Substitutions in a nanobody against N6-methyl-AMP deaminase

The target was N6-methyl-AMP deaminase from jawed vertebrates. Its site consisted mostly of strands and loops, where hydrophobic side chains lay among charged ones. Every structure and binding effect described here was predicted by computation, and none was measured.

Target sequence: MEAGQQWPGKTDFYLQLPKVELHAHLNGSISSSTMKKLIAKKPHLNVHGHMTMIDKGKKRTLQECFQMFQVIHQLTTSAEDILMVTKDVIKEFADDGVKYLELRSTPREENATGMTRKTYVESVLEGIKQCKQENLDIDVRYLMAIDRRGGPTIARETVELAKEFFLSTENTVLGLDLSGDPTIGQAKDFLEPLLEAKKAGLKLALHLAEIPNREKETELLLGLLPDRIGHGTFLSASEAGAPDQVDFVRQHQIPLDR

Starting nanobody sequence: QVQLVESGGGLVQAGGSLRLSCAASGFTFSNYIMAWFRRAPGKEREFVAAIIVSADSTFYTDSVKGRFTISRDHAKNTVSLQMNSLRPEDTAVYYCAALSTSGGEIDESNADYWGQGTRVTVSA

Predicted structure:
């Protein structure tokens, strides 16, 4: 009842259904326990004030979200940090009963530590590999997000990394995402790299129609026939989406992730 | 129009094997989670097996682990359930389902499409 441990028989039956997690962002999945480990390794950073301002379960303003992401980037600056964070996140999902996890993140570099986008990705993949070697009962796949701020050059680099590791990791790298601030960058700058990725066998899980009045961008990206669409809130024929975009999604039976 | 059509059911003796097939038309199942559910006489429909088609990741209810294998054939747009070492308690109508989930439990309430079912009877 109140203790939550009345489960020795009934809860076991209830927990037999497998759970899947298709939307986990690495940085957004970091627990307070893992944050404490990161802070302890970097005592010279003045992040404690920001952490006490961020209350669990509290609705966040846009500015508070921005500050949280900046804190996370300050704390995760080396390949070692990425490895630890990846393993902790996977273990915590497994403890929560998740049996299939698609983990996504935007590869980044950090000159101060020598971490490159490639070594970032290698650290994520090593974390996945080590969790498998520890016999955690969870199947983990990785989606590389294209950083919209980097324009077509970073988009091509990201796709080339995804293609390289798709071939070498026996399907651990599953595909690509296009996420982040939808007001940054132009969709046309990402079409050619994303099409190349699709031709190479990578899956496209694209975040589309996240804000109103982006009908041209949505039209261009839907033309790629993505394997999955994140959000889709503004595909409505009456406001954000043109009627043909709603019909296109229905006609091609593209599943919407919520 | 979307259709899921099951086949391969029948009568079999305990210890025997059957292979169920689910043919999909009107959609590309590689974008879905494909699952088998079953309903035994007098009981509610229950989860049996699922496959995340894009990743070939498979899941089974405990009572069928090691005996049943779910697989897919992209060229034929089909999903199969190989059932070995069958027991009388496996007797049920077996249903193929397609789930477009954003996360959470693989549960019949999340299924977008269902087949009509195929009957499997396992005699002692």
């Amino acid at each position: 009842m109140e203790a939550g441990q009345q489960w020795p028989g009934k809860t076991d039956f209830y927990l037999q259904l497998p759970k899947v997690e298709l939307h986990a962002h690495l940085n957004g999945s970091i627990s307070s326990s893992t944050m404490k480990k990161l802070i302890a390794k970097k005592p010279h950073l003045n992040v404690h004030g920001h952490m006490t301002m961020i209350d669990k379960g509290k609705k966040r303003t846009l500015q508070e979200c921005f500050q949280m992401f900046q804190v996370i980037h300050q704390l995760t600056t080396s390949a070692e940090d990425i490895l630890m964070v990846t393993k902790d996140v996977i273990k915590e999902f497994a403890d929560d009963g998740v049996k299939y996890l698609e983990l996504r993140s935007t590869p980044r570099e950090e000159n101060a530590t020598g971490m490159t986008r490639k070594t970032y990705v290698e650290s994520v993949l090593e974390g996945i590999k080590q969790c498998k070697q520890e016999n955690l009962d969870i199947d983990v796949r990785y989606l590389m997000a294209i950083d919209r701020r980097g324009g077509p050059t970073i988009a091509r680099e990201t796709v080339e990394l995804a293609k390289e590791f798709f071939l070498s990791t026996e399907n651990t790298v599953l595909g690509l995402d296009l996420s982040g601030d939808p007001t940054i960058g132009q969709a046309k700058d990402f079409l050619e790299p994303l099409l190349e990725a699709k031709k190479a066998g990578l899956k496209l899980a694209l975040h589309l129609a996240e804000i109103p009045n982006r009908e041209k961008e949505t039209e261009l990206l839907l033309g790629l026939l993505p394997d999955r669409i994140g959000h889709g809130t503004f595909l409505s024929a009456s406001e954000a989406g043109a009627p043909d975009q709603v019909d296109f999604v229905r006609q091609h039976q593209i599943p919407l992730d919520r | 129009q979307v259709q899921l059509v099951e086949s391969g059911g029948g009568l079999v003796q305990a210890g025997g094997s059957l292979r169920l097939s689910c043919a999909a038309s009107g959609f590309t199942f590689s974008n879905y989670i494909m699952a088998w559910f079953r309903r035994a006489p007098g009981k509610e429909r229950e989860f049996v097996a699922a496959i995340i088609v894009s990743a070939d990741s498979t899941f089974y209810t405990d009572s069928v682990k090691g005996r049943f294998t779910i697989s897919r054939d992209h060229a034929k747009n089909t999903v199969s359930l190989q059932m070995n070492s069958l027991r009388p308690e496996d007797t049920a109508v077996y249903y193929c389902a397609a789930l477009s989930t954003s996360g959470g439990e693989i549960d019949e309430s999340n299924a977008d499409y269902w087949g009509q079912g195929t009957r499997v009877t396992v005699s002692a």

Residues are numbered sequentially along each chain, not by an antibody scheme. In the starting model, the binder's CDR3 loop formed backbone hydrogen bonds with target Pro18 and Val20. CDR2 rested against target Tyr100, and CDR1 reached target Asp227, Gln253 and Pro255. The binder's framework also took part, with Phe47 and Phe59 both meeting target Pro18. This design served as the first running best.

Round 1 changed framework phenylalanine 59 to arginine, and the binder with it was predicted to be a far weaker hit than the running best. The phenylalanine ring had lain against target Pro18, Lys99 and Tyr100. The variant could not be placed reliably on the target, so its contacts were unknown. A flexible, positive side chain plausibly made a poor replacement for a flat hydrophobic ring beside a lysine. Phe59 stayed.

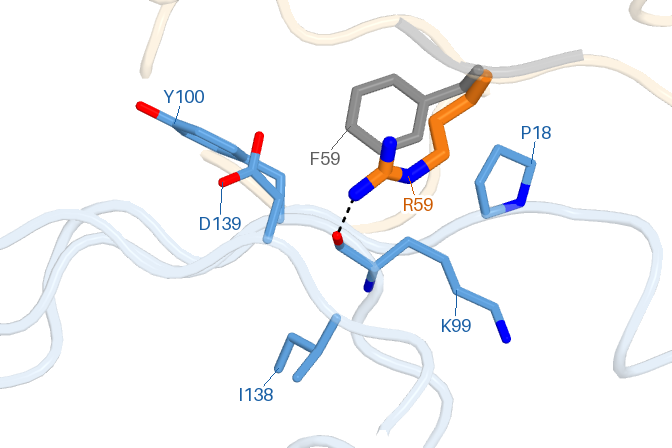
Phenylalanine 59 to arginine, with the old side chain gray, the new one orange, and target residues including Pro18, Lys99 and Tyr100 blue. Only one of the repeated predictions is pictured each time, with dashes for its possible hydrogen bonds; the text counts only contacts that most of the models share.

Round 2 changed serine 57 to threonine in CDR2 and glutamate 105 to tyrosine in CDR3. As a result, predicted affinity increased. Thr57 kept serine's contact with target Tyr100 and its hydrogen bond to Asp139, while adding packing against Asp139 and a hydrogen bond to Arg141. Where the glutamate had met only target Leu17, Tyr105 also reached Tyr14 and Lys19. Binder Ser102 gained a backbone hydrogen bond with target Leu22 as well. The added methyl group and ring probably both improved the fit, though their contributions could not be separated. The pair entered the running best.

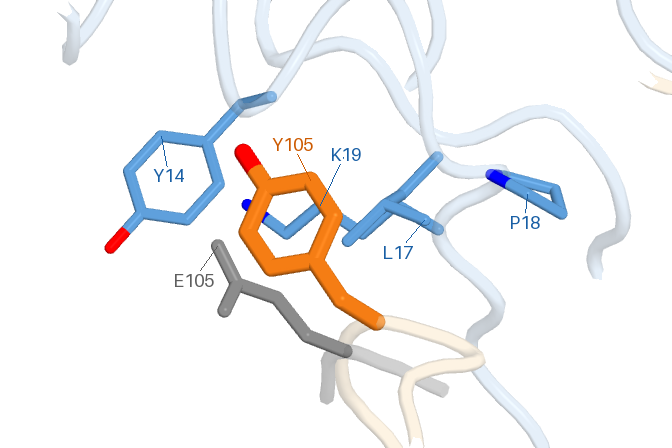
Glutamate 105 to tyrosine, beside target Tyr14, Leu17, Pro18 and Lys19.

Round 3 evaluated asparagine 31 to leucine in CDR1 with tyrosine 105 to valine in CDR3, and the result was modelled as a looser binder than the running best. Asn31 had touched target Asp227 and Pro255. In a shifted pose, Leu31 left Pro255 and reached Leu174, Lys203, Ala205 and Arg228, with its backbone bonding to Asp227 and Arg228. However, Val105 lost target Tyr14, and binder Ala55 and Thr57 lost their hold on target Arg141. The new contacts apparently did not repay those losses, and neither substitution was kept.

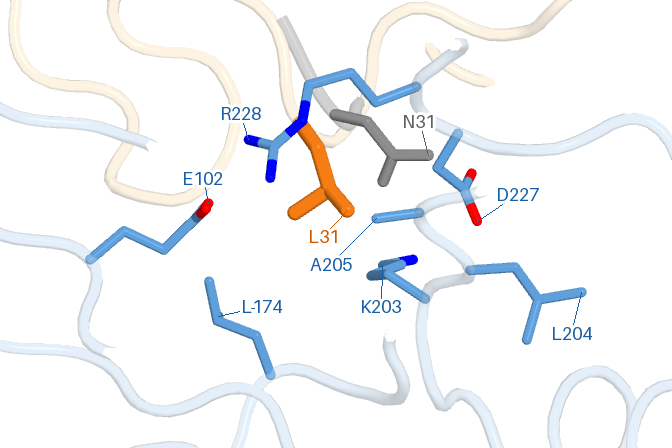
Asparagine 31 to leucine, with the old binder laid onto the new pose near target Leu174, Lys203, Asp227 and Arg228.

In round 4, the isoleucine 106 to threonine variant showed poorer predicted binding. In CDR3, Ile106 had nestled against target Pro18 and Val20 and shared a backbone hydrogen bond with Pro18. Threonine retained only the packing against Pro18. The binder moved, gaining some contacts elsewhere but pulling its Phe47 away from target Leu17 and Pro18. A smaller, more polar side chain seemed ill suited to this hydrophobic patch, and Ile106 remained.

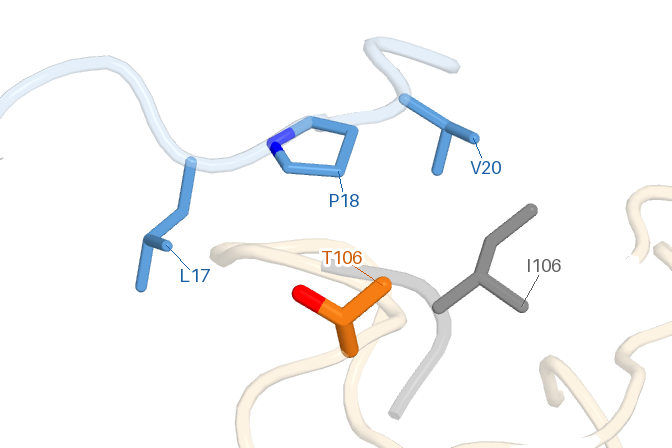
Isoleucine 106 to threonine, beside target Leu17, Pro18 and Val20.

In round 5, the binder with alanine 55 to glycine in CDR2 was computed to be a hit comparable to the running best. Removing the methyl group ended packing against target Tyr100 and Arg141, but the backbone hydrogen bond to Arg141 survived. Elsewhere, binder Ser54 gained a hydrogen bond to target Arg228, while binder Ser102 lost its bond with target Leu22. Such gains and losses may have balanced, and the alanine was retained.

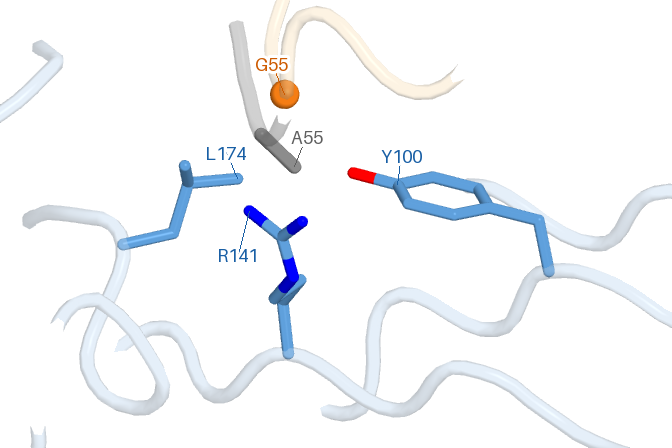
Alanine 55 to glycine, beside target Tyr100, Arg141 and Leu174.

Round 6 changed serine 54 to glutamine and alanine 55 to isoleucine, both in CDR2, and predicted affinity decreased as a result. Ser54 had only grazed the target, whereas Gln54 leaned on target Lys203 and hydrogen bonded to Arg228. Ile55 kept target Tyr100 and reached Leu174 but gave up Arg141. Nearby, binder Thr57 lost both target Tyr100 and Arg141. The extra bulk may have unseated the loop, although neither substitution could be blamed alone. Both were dropped.

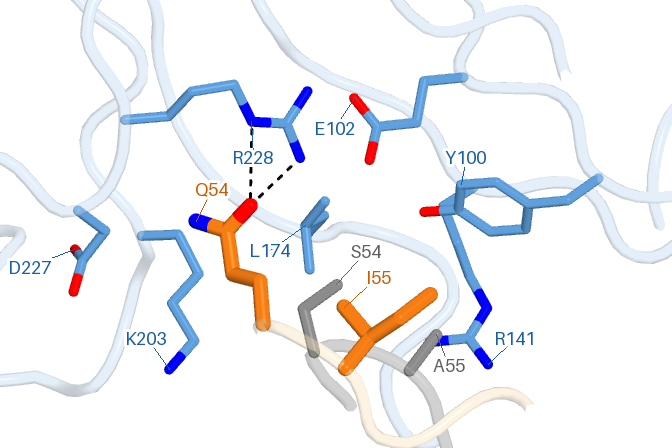
Serine 54 to glutamine and alanine 55 to isoleucine, near target Tyr100, Arg141, Leu174, Lys203 and Arg228.

Round 7 examined aspartate 107 to serine in CDR3, and the resulting design was predicted to bind more tightly than the running best. The aspartate had pressed against target Leu17, while serine only brushed Tyr14 and Leu17. No new contact explained the gain. One inference is that a charged group beside a leucine paid a price for shedding water, which a small neutral residue avoided. Ser107 was carried forward.

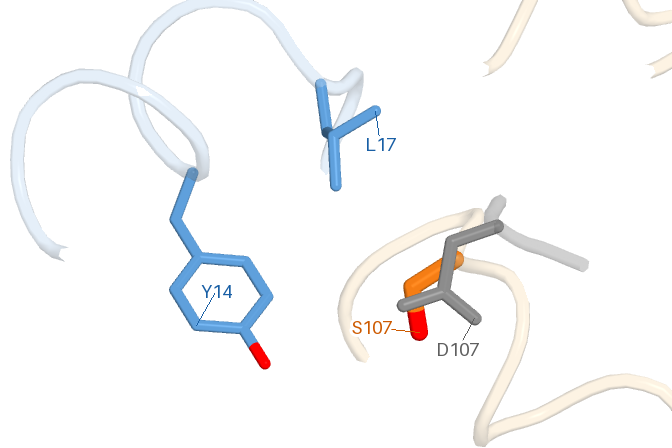
Aspartate 107 to serine, beside target Tyr14 and Leu17.

In round 8, the tyrosine 105 to phenylalanine variant showed essentially unchanged binding in the prediction. Either ring at this CDR3 position lay against target Tyr14, Leu17 and Lys19, suggesting that the hydroxyl group contributed little. The running best kept Tyr105.

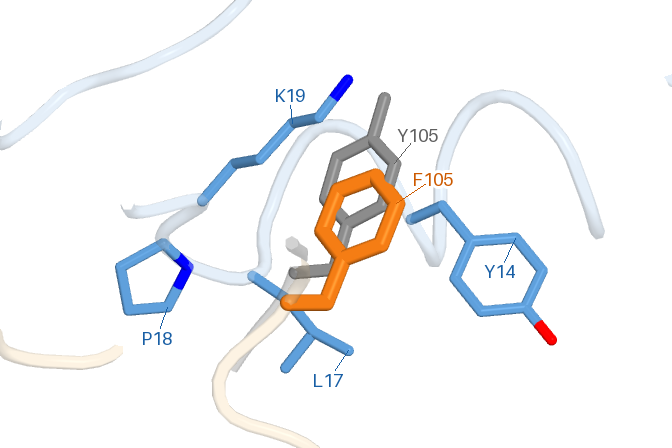
Tyrosine 105 to phenylalanine, beside target Tyr14, Leu17, Pro18 and Lys19.

In round 9, the binder with isoleucine 106 to arginine was modelled as a far weaker hit than the running best. Arginine still touched target Pro18 but lost the backbone bond to it and the contact with Val20. The binder settled differently, and its Asp56 formed a salt bridge with target Lys203, while its Phe47 left target Leu17 and Pro18. As with threonine, a polar replacement seemed unable to hold this part of CDR3 in place, so it was discarded.

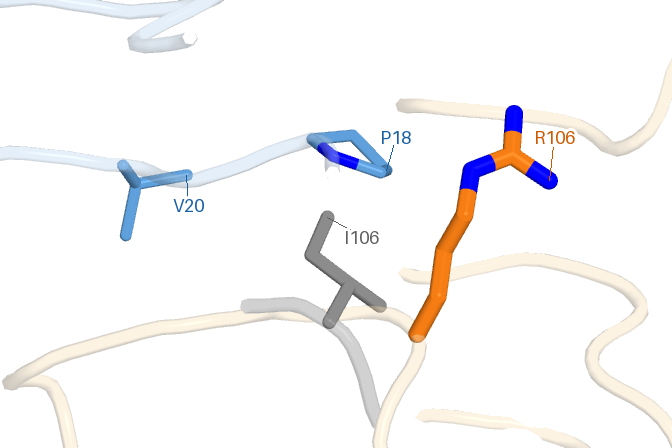
Isoleucine 106 to arginine, beside target Pro18 and Val20.

Round 10 changed isoleucine 106 to leucine, and computed affinity held. Leucine preserved the packing against target Pro18 and Val20 and the backbone bond with Pro18. Binder Thr101 also picked up contacts with target Arg228 and Asp257, without evident benefit. Hydrophobic character at about this size appeared to matter more than the exact branching. With no clear gain, Ile106 stayed.

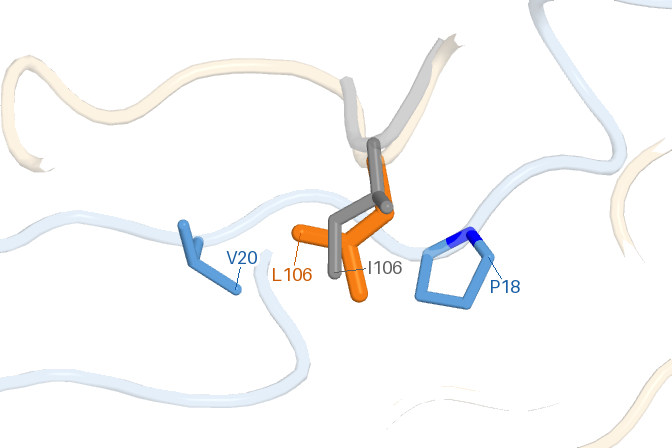
Isoleucine 106 to leucine, beside target Pro18 and Val20.

Round 11 tested serine 107 to phenylalanine, and the result was expected to be a looser binder than the running best. The ring packed against target Phe13 and Leu17, where serine had made little contact of any kind. Added contact alone therefore did not account for the outcome. Since both aspartate and phenylalanine fared worse than serine, this CDR3 position seemed to prefer a small neutral residue, and Ser107 was kept.

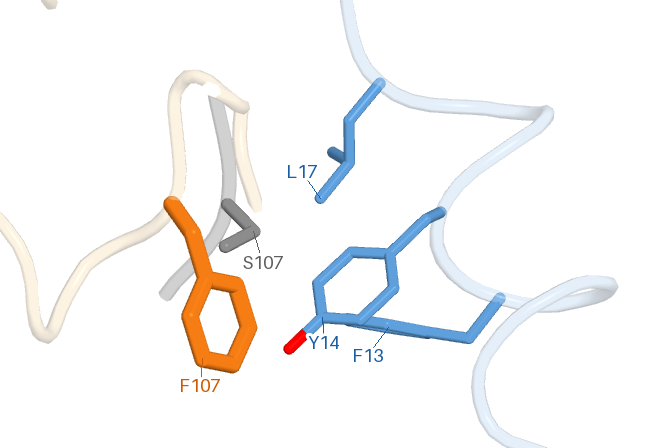
Serine 107 to phenylalanine, beside target Phe13, Tyr14 and Leu17.

In round 12, the phenylalanine 59 to tyrosine variant showed much poorer predicted binding. The new framework ring still met target Pro18 and Lys99 and added a hydrogen bond to the Lys99 backbone, but it no longer lay against Tyr100. Making room for the hydroxyl may have displaced the ring, though the contacts only partly explained so large a loss. The substitution was set aside.

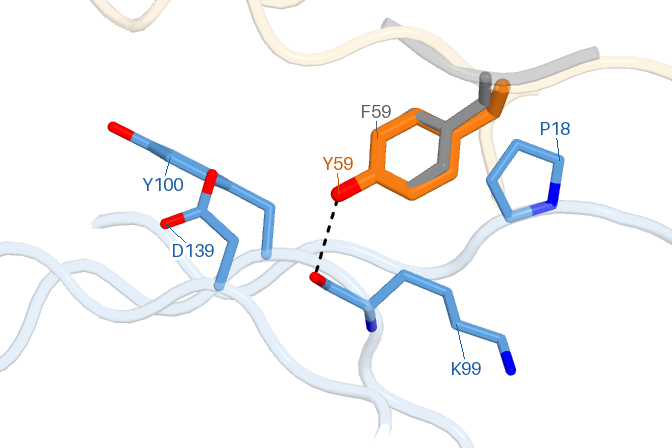
Phenylalanine 59 to tyrosine, beside target Pro18, Lys99, Tyr100 and Asp139.

In round 13, the binder with threonine 57 to leucine and phenylalanine 59 to leucine was predicted to be a weaker hit than the running best. Leu57 kept the packing against target Tyr100 and Asp139 but had no hydroxyl to bond with Asp139. Leu59 reached target Pro18 alone, losing Lys99 and Tyr100. Either loss could have mattered, and neither substitution was adopted.

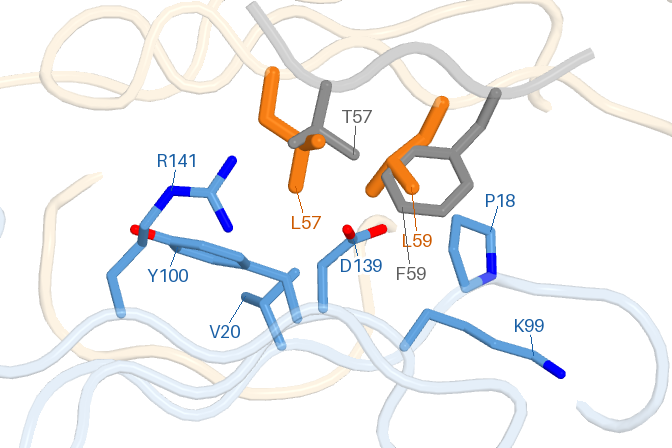
Threonine 57 to leucine and phenylalanine 59 to leucine, near target Pro18, Lys99, Tyr100 and Asp139.

Round 14 changed tyrosine 32 to tryptophan in CDR1, and modelled affinity held. Tyrosine had rested on target Pro255, whereas the larger ring only skimmed Gln253 and Pro255. That this cost so little suggested that the original contact was not a major support. Tyr32 remained in the running best.

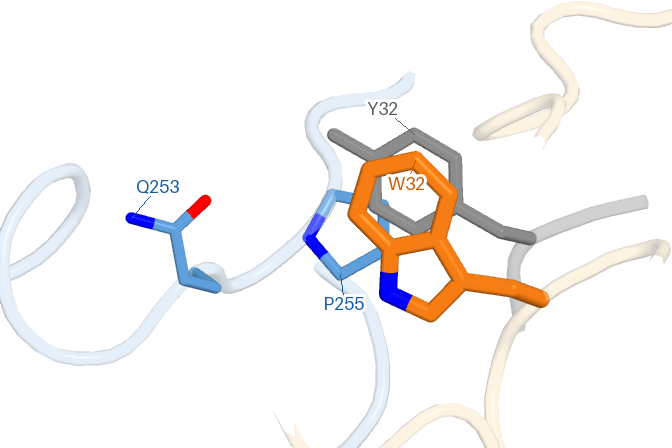
Tyrosine 32 to tryptophan, beside target Gln253 and Pro255.

Round 15 evaluated tyrosine 32 to proline, which gave a tighter predicted binder than the running best. Proline exchanged the contact with target Pro255 for one with Leu22, and binder Phe29 gained a backbone hydrogen bond with target Ile229. Because proline restricts the backbone, it may have favored a CDR1 shape able to pair with that target strand. Pro32 was carried forward.

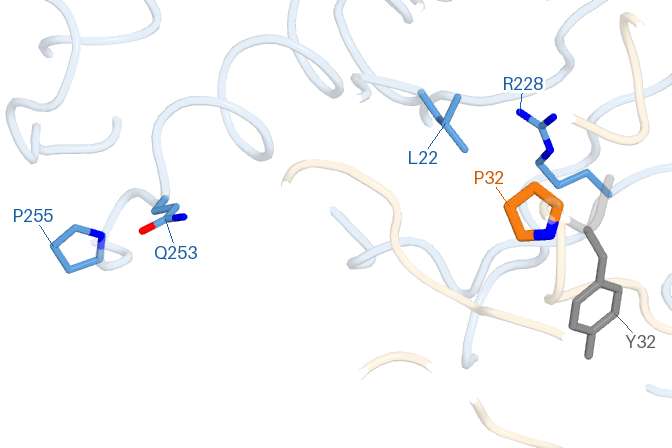
Tyrosine 32 to proline, near target Leu22, Arg228, Gln253 and Pro255.

In round 16, the phenylalanine 59 to valine variant showed far poorer computed binding. The short side chain touched target Pro18 but no longer reached Lys99 or Tyr100. The pose changed, separating binder Phe29, Phe47 and Ala55 from target Pro226, Leu17 and Arg141, respectively. These scattered losses suggested that the framework ring helped position the whole binder, and Phe59 was retained.

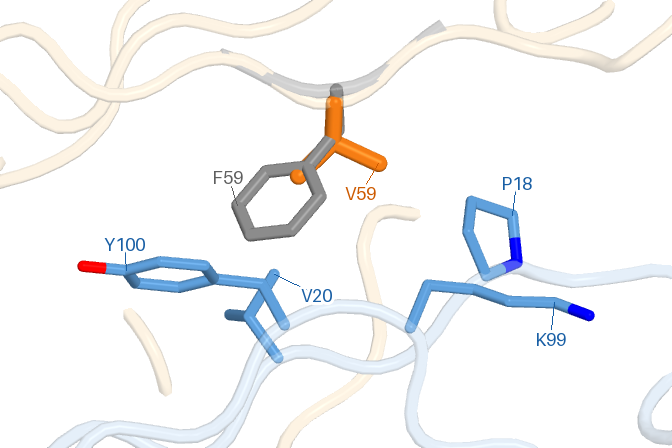
Phenylalanine 59 to valine, with the old binder laid onto the new pose near target Pro18, Val20, Lys99 and Tyr100.

In round 17, the binder with glycine 103 to phenylalanine in CDR3 was predicted to be a hit comparable to the running best. Glycine had made only slight contact with target Val20 and Glu21, while the ring lay along Lys19 and Glu21. There was evidently room for it, but these charged neighbors may have offered little reward for hydrophobic bulk. Gly103 stayed.

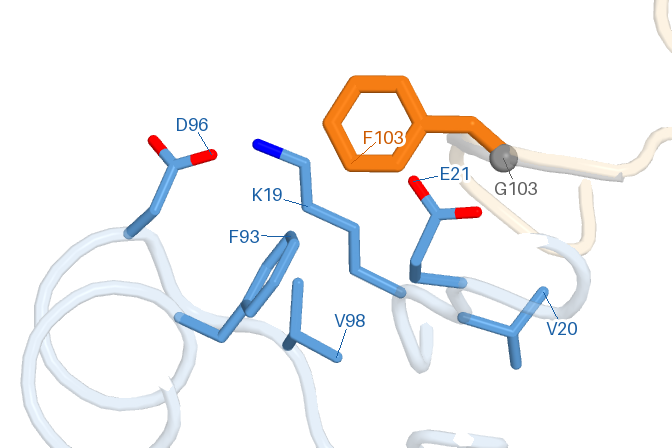
Glycine 103 to phenylalanine, near target Lys19, Val20 and Glu21.

The best design overall came from round 15 and combined tyrosine 32 to proline, serine 57 to threonine, glutamate 105 to tyrosine and aspartate 107 to serine. It was predicted to bind far better than the starting nanobody, and its interface was modelled with confidence.

Final nanobody sequence: QVQLVESGGGLVQAGGSLRLSCAASGFTFSNPIMAWFRRAPGKEREFVAAIIVSADTTFYTDSVKGRFTISRDHAKNTVSLQMNSLRPEDTAVYYCAALSTSGGYISESNADYWGQGTRVTVSA

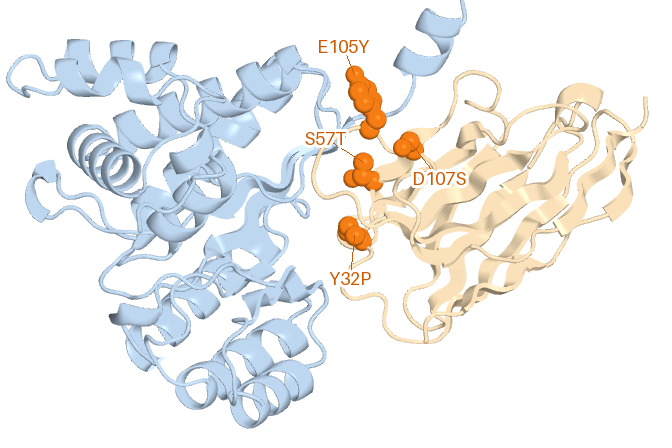
The whole final complex, with the target pale blue, the binder pale orange and the side chains that differ from the start as orange spheres.

Taken together, the predictions favored a binder that covered the target's hydrophobic surface at Leu17, Pro18, Val20 and Tyr100. Binder position 59 was the most demanding of those tested, with phenylalanine preferred to every replacement. Position 106 suited isoleucine or leucine, and position 105 accepted either tyrosine or phenylalanine. Binder Phe47 and Ile52 added packing but were never varied. Backbone hydrogen bonds tied CDR3 to target Pro18, Val20 and Leu22, and CDR1 to target Ile229.

Around that core, the predictions favored proline at binder position 32 and a small neutral residue at 107. Less certainly, because the evidence came largely from paired substitutions, they favored small residues at 54 and 55 and a threonine at 57 bonding to target Asp139 and Arg141. They disfavored polar or charged replacements at 59 and 106, a shortened side chain at 59, a negative charge or a large ring at 107, and new contacts gained at the expense of the established ones.